The binder covered a surface made of helices, strands and loops on an Activator of Hsp90 ATPase homologue 1/2-like C-terminal domain-containing protein. It was a minibinder of 74 residues, and each step changed the best design so far. All structures and outcomes described here were computed, and none was measured in an assay.

Target sequence: MPVIETQMLIRKPVQEVFNAFIDPKLSSKFWFSHSTGKLEQGKTVQWTWEKYQHQAEVVVLAVEQNKLIKILWGSPRTAVDFIFEEIAPAQTYVKIRNFDLPFQGSELIAYIIDSTGGFTTVLDNLKAYLEHGLELNLVNDKFPPFK

Starting binder: SEELRRFRRRVEELIRSDAEGRREAARVVFRFLVRHGARHLRFLRESFHQAAEKGDIEGAERILRLIVEELERR

Structure prediction before any mutation:
Amino acid sequence: MPVIETQMLIRKPVQEVFNAFIDPKLSSKFWFSHSTGKLEQGKTVQWTWEKYQHQAEVVVLAVEQNKLIKILWGSPRTAVDFIFEEIAPAQTYVKIRNFDLPFQGSELIAYIIDSTGGFTTVLDNLKAYLEHGLELNLVNDKFPPFK
Amino acid sequence: SEELRRFRRRVEELIRSDAEGRREAARVVFRFLVRHGARHLRFLRESFHQAAEKGDIEGAERILRLIVEELERR
């Protein structure tokens, strides 16, 4: 079964990069519009993309400070691990693994393409935001608007 | 357009049947979007899956209408 991997070096301390995924005051600057709460182990939160009129339930399976976040998300649900590796005091390597993919055939191929592109977009946004204070709006600009 | 009408009718029938039909509806929608190069509608596909999965027939039909309208545009 395939594992989707995307990665990016972020020139910031691991605590800062990790917290950007935990705290929706930060995450909403590079990913979703709103969340019902921080990512806490054993909790479920709702992420909202206002432009796409879409809401996703996110089940938080594990949070290991500055190292790992494990969630279930999507419809149907898939597993996602966010892995943080301190390369140097101000250099954090982020890897996102998406797996347990309940798809087959052409749908599986399409999902892999979409998920790879989607998480790459999130990491590009994150890098611009944390390193340069820029909100590039890449997630909202990825697809044309709907009604 | 004839293909699109048949797609819409098929999905409508499936969402009004039972839980297995609603699961099949979600698969039919995904396959159709892949076949027609419309992966850019992934959030609508996921929203459709959510509505179908929880038995929200009216919600699923509304989202299907949005999907069909976007496909007619492209």

At the start, the binder's second helix lay against the target's Phe103, Ser106 and Glu107. The following loop reached the target's Asp114 and Phe143, and the third helix met its Trp49, Tyr52, His54 and Ser75.

## Step 1: positions 30 and 49

Threonine in place of Phe30, with serine in place of His49, gave a far worse predicted binder. In the second helix, Phe30 had rested on the target's Phe103 and Glu107; in the third, His49 had covered its Ser75 and Pro76. Both replacements were smaller and probably sacrificed packing, but no reliable complex emerged to show how.

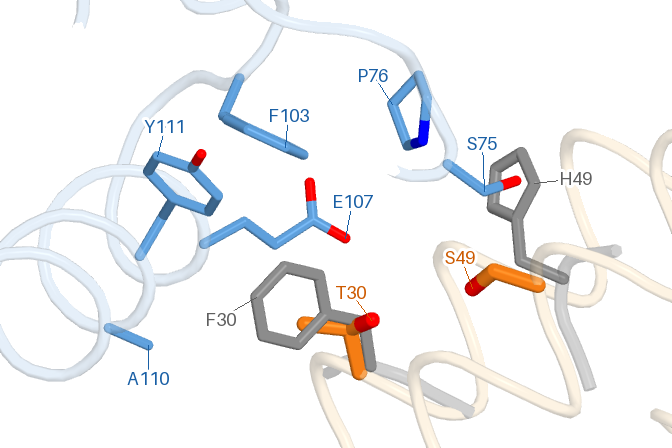
Binder Thr30 and Ser49 with target Ser75, Pro76, Phe103 and Glu107 (old side chains gray, new ones orange, target residues blue). Throughout, dashed lines are the polar contacts of just the one model drawn; some don't hold up in repeat predictions, and the text doesn't count them.

## Step 2: positions 30 and 40

The variant with tyrosine in place of both Phe30 and His40 was predicted to bind more strongly. Tyr30 kept the packing on the target's Phe103 and Glu107 and added a hydrogen bond to the backbone of its Tyr111, as a ring bearing a hydroxyl can. In the loop, Tyr40 extended histidine's contact with target Phe143 to Pro144. Binder Phe43 also gained contact with Phe143. Both swaps were carried forward, their separate contributions unknown.

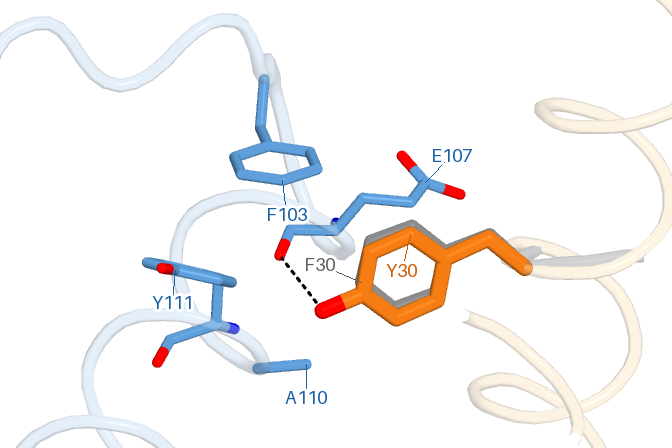
Tyrosine in place of binder Phe30, with target Phe103, Glu107, Ala110 and Tyr111.

## Step 3: positions 42 and 43

With lysine in place of Arg42 and leucine in place of Phe43, predicted binding fell below that of the best design so far. Both sat in the third helix. Lys42 preserved arginine's contacts with the target's Asp114 and Phe143. Leu43 still touched the target's Tyr52 and His54 but lost Trp49 and Phe143, making the missing ring the likelier cause.

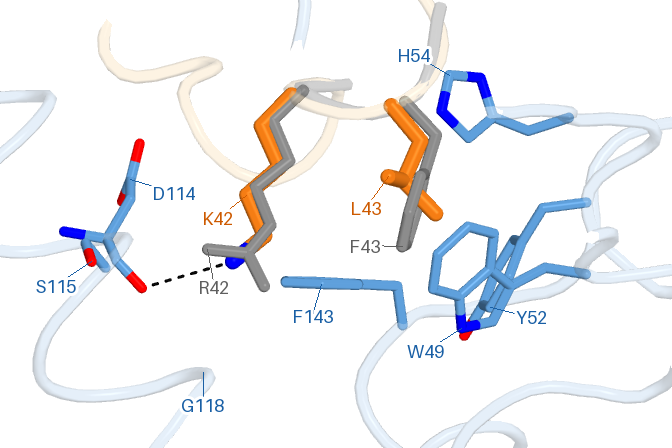
Binder Lys42 and Leu43 with target Trp49, Tyr52, His54, Asp114 and Phe143.

## Step 4: positions 43 and 69

Asparagine in place of Phe43, with tyrosine in place of Glu69, greatly weakened the modelled association. The binder could no longer be placed with confidence. Glu69, in the fourth helix, had made no lasting target contact, so suspicion fell on the small polar amide, a poor substitute for a ring among the target's aromatic side chains.

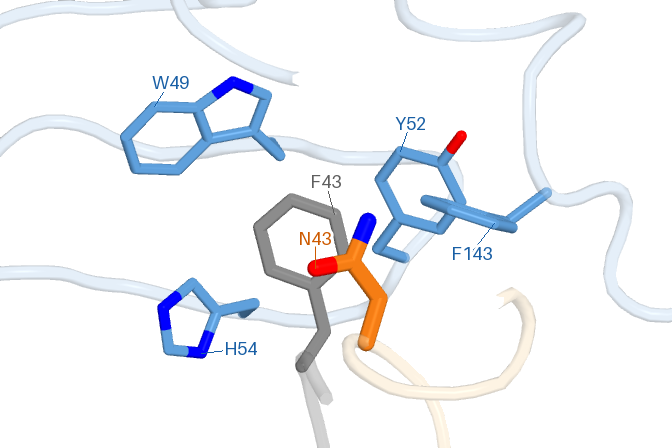
Asparagine in place of binder Phe43, with target Trp49, Tyr52, His54 and Phe143.

## Step 5: positions 40 and 46

With asparagine in place of Tyr40 and aspartate in place of Glu46, the complex was expected to form far less readily. Asn40 held the target's Phe143 but lost Pro144. In the third helix, Asp46 only grazed the target's His54, to which the longer glutamate had hydrogen-bonded. Binder Arg39 also lost its salt bridge to target Asp114, suggesting that the shorter side chains loosened the surrounding interface.

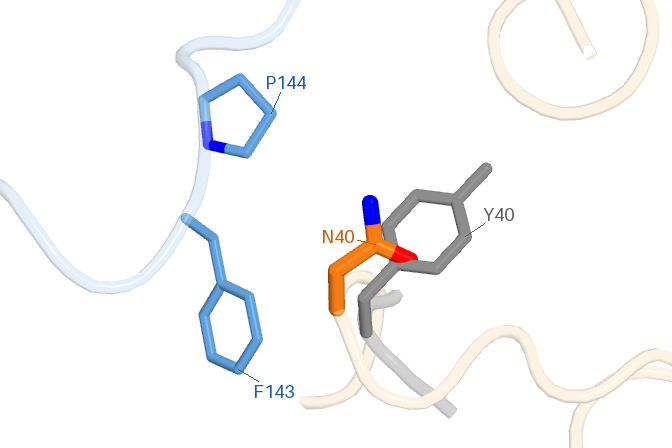
Asparagine in place of binder Tyr40, with target Phe143 and Pro144.

## Step 6: positions 30 and 66

Aspartate in place of Tyr30, with methionine in place of Leu66, made a much poorer predicted binder, with no dependable docked structure. Aspartate removed the ring and put a negative charge where it could repel the target's Glu107. Leu66, in the fourth helix, had packed against target Lys147, so that swap may also have mattered.

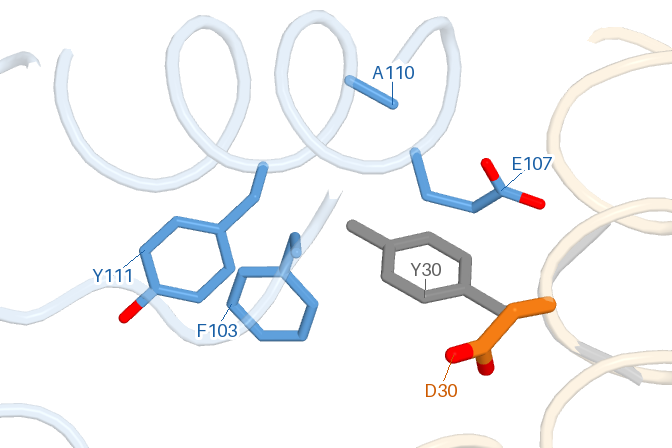
Aspartate in place of binder Tyr30, with target Phe103, Glu107, Ala110 and Tyr111.

## Step 7: positions 69 and 73

The variant with alanine in place of Glu69 and tyrosine in place of Arg73 was a far weaker binder in the prediction. Neither new residue in the fourth helix held a steady target contact, and Arg73's like-charge approach to target Lys147 was gone. These local changes did not explain the decline, although farther away binder Arg42 and Phe43 both lost target Phe143.

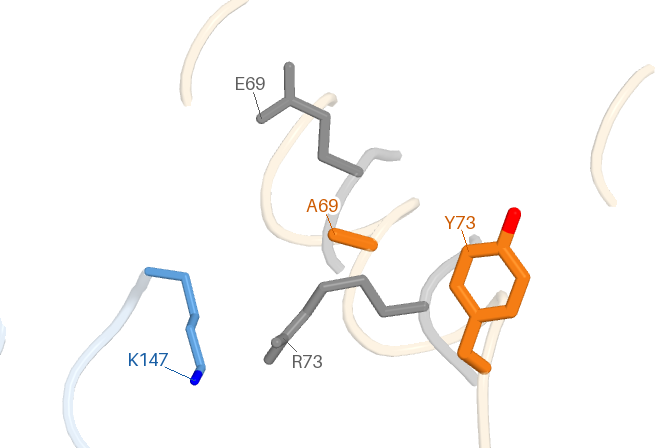
Binder Ala69 and Tyr73 with target Lys147.

## Step 8: positions 34 and 43

Predicted engagement dropped sharply with methionine in place of Val34 and isoleucine in place of Phe43. Val34, in the second helix, had sat against the target's Ala110. The longer methionine may have crowded that spot, and branched isoleucine lacked phenylalanine's flat face, but without a credible bound structure neither idea could be checked.

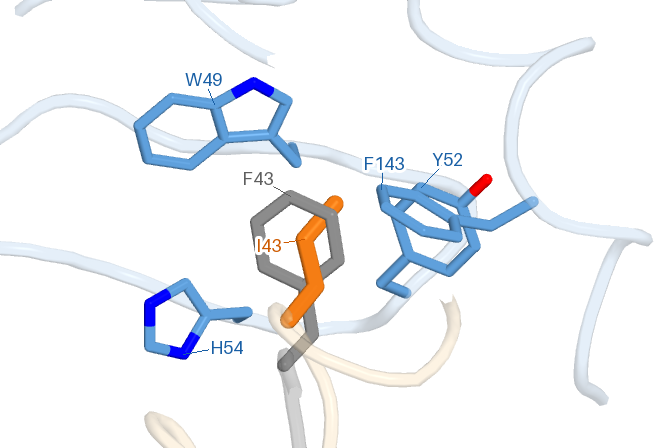
Isoleucine in place of binder Phe43, with target Trp49, Tyr52, His54 and Phe143.

## Step 9: positions 39 and 49

Threonine in place of Arg39, with tryptophan in place of His49, strengthened the predicted association. The binder's Trp49 kept histidine's contacts with target Ser75 and Pro76, and its larger ring also reached Phe103. In the loop, Thr39 gave up arginine's salt bridge to target Asp114 and only brushed Ala110. The added aromatic packing plausibly outweighed that loss, though neither swap was tested alone. Both were carried forward.

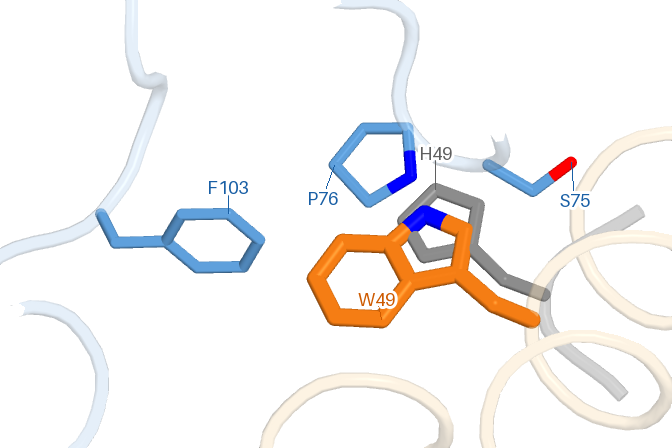
Tryptophan in place of binder His49, with target Ser75, Pro76 and Phe103.

## Step 10: positions 27 and 34

With lysine in place of Arg27 and alanine in place of Val34, the complex was predicted to form much less readily. Lys27, in the second helix, lost arginine's hydrogen bond to the backbone of target Pro102. Ala34 scarcely reached the target's Ala110, whereas valine had packed on both it and Ser106. Binder Trp49 also lost target Phe103, so reduced reach may have unsettled this whole patch.

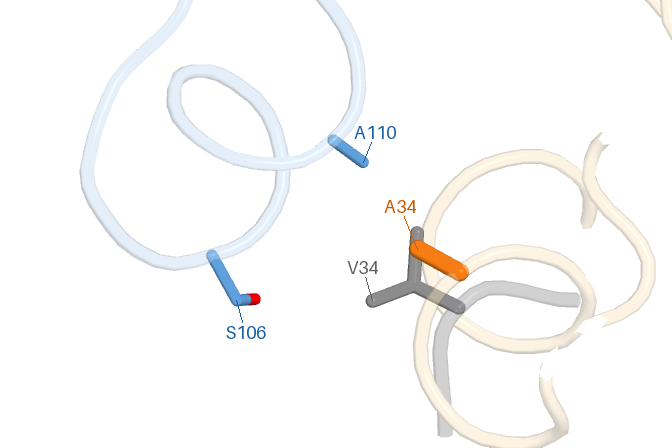
Alanine in place of binder Val34, with target Ser106 and Ala110.

## Step 11: positions 34 and 46

Isoleucine in place of Val34, with lysine in place of Glu46, left predicted binding about the same. Ile34 kept the target's Ser106 and Ala110 and added Glu107, while Lys46 traded packing on target His54 for glancing contacts. Either both swaps were tolerated or a gain offset a loss. Neither was kept.

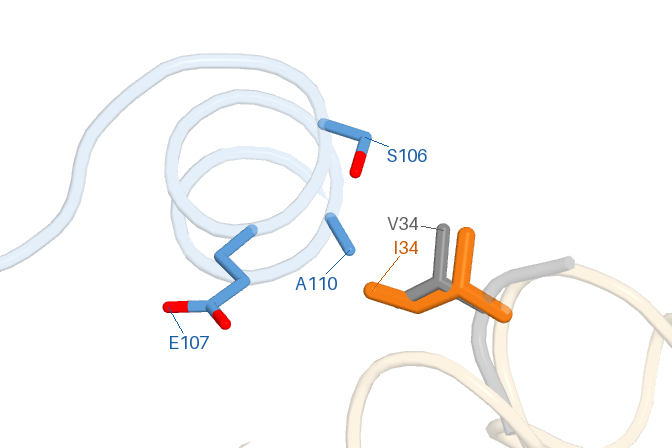
Isoleucine in place of binder Val34, with target Ser106, Glu107 and Ala110.

## Step 12: positions 43 and 46

The variant with leucine in place of Phe43 and glutamine in place of Glu46 was predicted to bind far more weakly than the best design so far. Of the target's aromatic cluster, Leu43 retained only Tyr52, and Gln46 merely skimmed His54. As in step 3, hydrophobic character alone seemed insufficient at position 43.

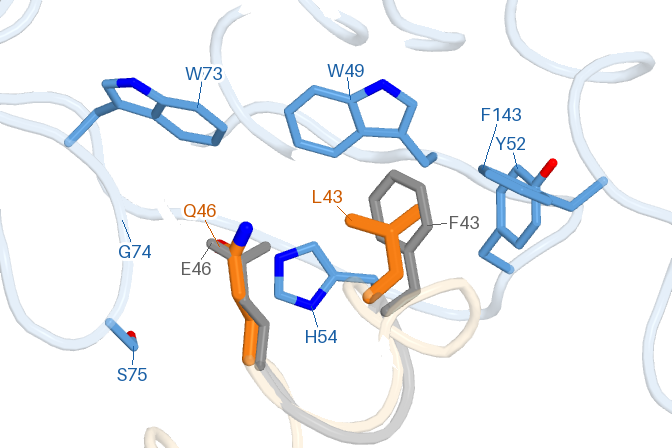
Binder Leu43 and Gln46 with target Trp49, Tyr52, His54, Ser75 and Phe143.

## Step 13: positions 40 and 43

Computed binding was greatly reduced by methionine in place of Tyr40 and valine in place of Phe43. No trustworthy arrangement of the complex was found. Both original rings had lain against the target's Phe143, so removing them together probably left that patch poorly covered.

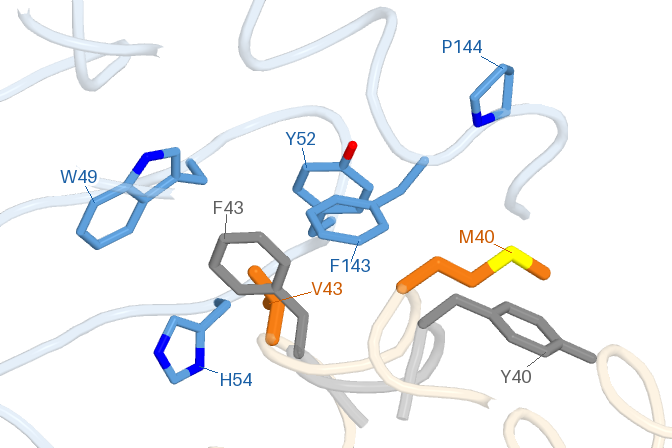
Binder Met40 and Val43 with target Trp49, Tyr52, His54, Phe143 and Pro144.

## Step 14: positions 43 and 45

Alanine in place of Phe43, with asparagine in place of Arg45, severely weakened the predicted association. Ala43 stayed against the target's Tyr52 and His54, but its methyl group missed Trp49 and Phe143. Further along the third helix, Asn45 lost the hydrogen bond that arginine had made to the backbone of target Ser75, probably because it was too short.

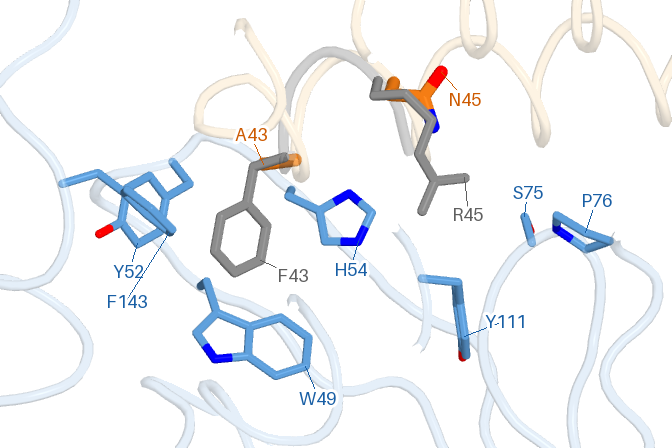
Binder Ala43 and Asn45 with target Trp49, Tyr52, His54, Ser75 and Phe143.

## Step 15: positions 43 and 46

With histidine in place of Phe43 and glutamine in place of Glu46, the complex was expected to form far less readily. Gln46 hydrogen-bonded to the target's His54, but His43 lost target Trp49 and Phe143, keeping only Tyr52 and His54. A smaller, more polar ring apparently could not span the cluster.

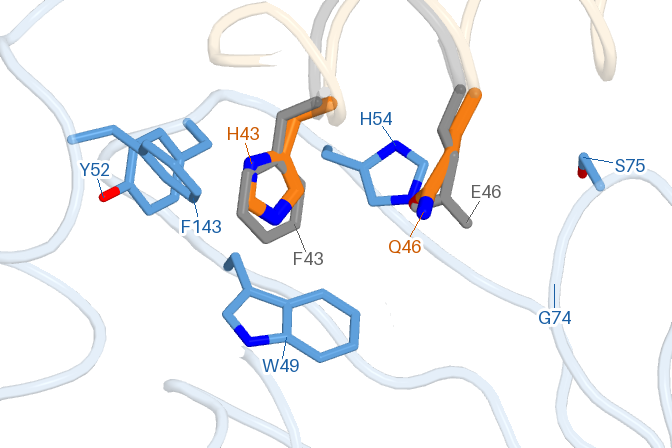
Binder His43 and Gln46 with target Trp49, Tyr52, His54, Ser75 and Phe143.

## Step 16: positions 30 and 40

Lysine in place of Tyr30, with asparagine in place of Tyr40, produced a far worse predicted binder. Lys30 lost the target's Phe103 and Tyr111 and hardly met Glu107, despite their opposite charges. Asn40 made only faint contact with target Phe143. The binder shifted, and its Arg31 lost a salt bridge to Glu107, suggesting that the rings had helped hold it in position.

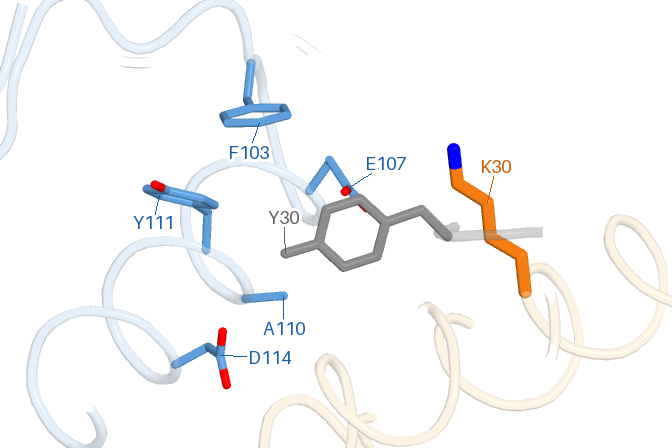
Lysine in place of binder Tyr30, with target Phe103, Glu107, Tyr111 and Asp114.

## The final design

The best design overall came from step 9 and carried Tyr30, Thr39, Tyr40 and Trp49. It was predicted to bind far better than the starting design, with a confidently modelled interface.

Final binder: SEELRRFRRRVEELIRSDAEGRREAARVVYRFLVRHGATYLRFLRESFWQAAEKGDIEGAERILRLIVEELERR

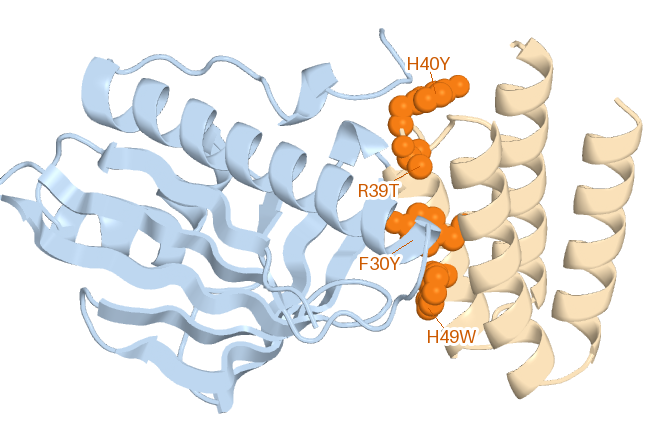
The whole final complex, with the target pale blue, the binder pale orange and side chains that differ from the start as orange spheres.

## What the target favored

The predictions favored large aromatic side chains at the core of the binder's interface. Phe43 spanned the target's Trp49, Tyr52, His54 and Phe143. Tyr30 combined packing on target Phe103 and Glu107 with a hydrogen bond to the Tyr111 backbone. Tyr40 covered target Phe143 and Pro144, and the binder's Trp49 linked target Ser75 and Pro76 with Phe103.

Around these rings, the predictions favored valine or isoleucine at binder position 34, and keeping Arg27 and Arg45 to reach the target's backbone. Binder Arg31 paired with target Glu107, whereas the salt bridge from position 39 appeared dispensable.

They disfavored small or charged residues at position 30, asparagine or methionine at 40, and every replacement tried for Phe43. Because all swaps came in pairs, these preferences were inferences, best supported where a position was changed repeatedly.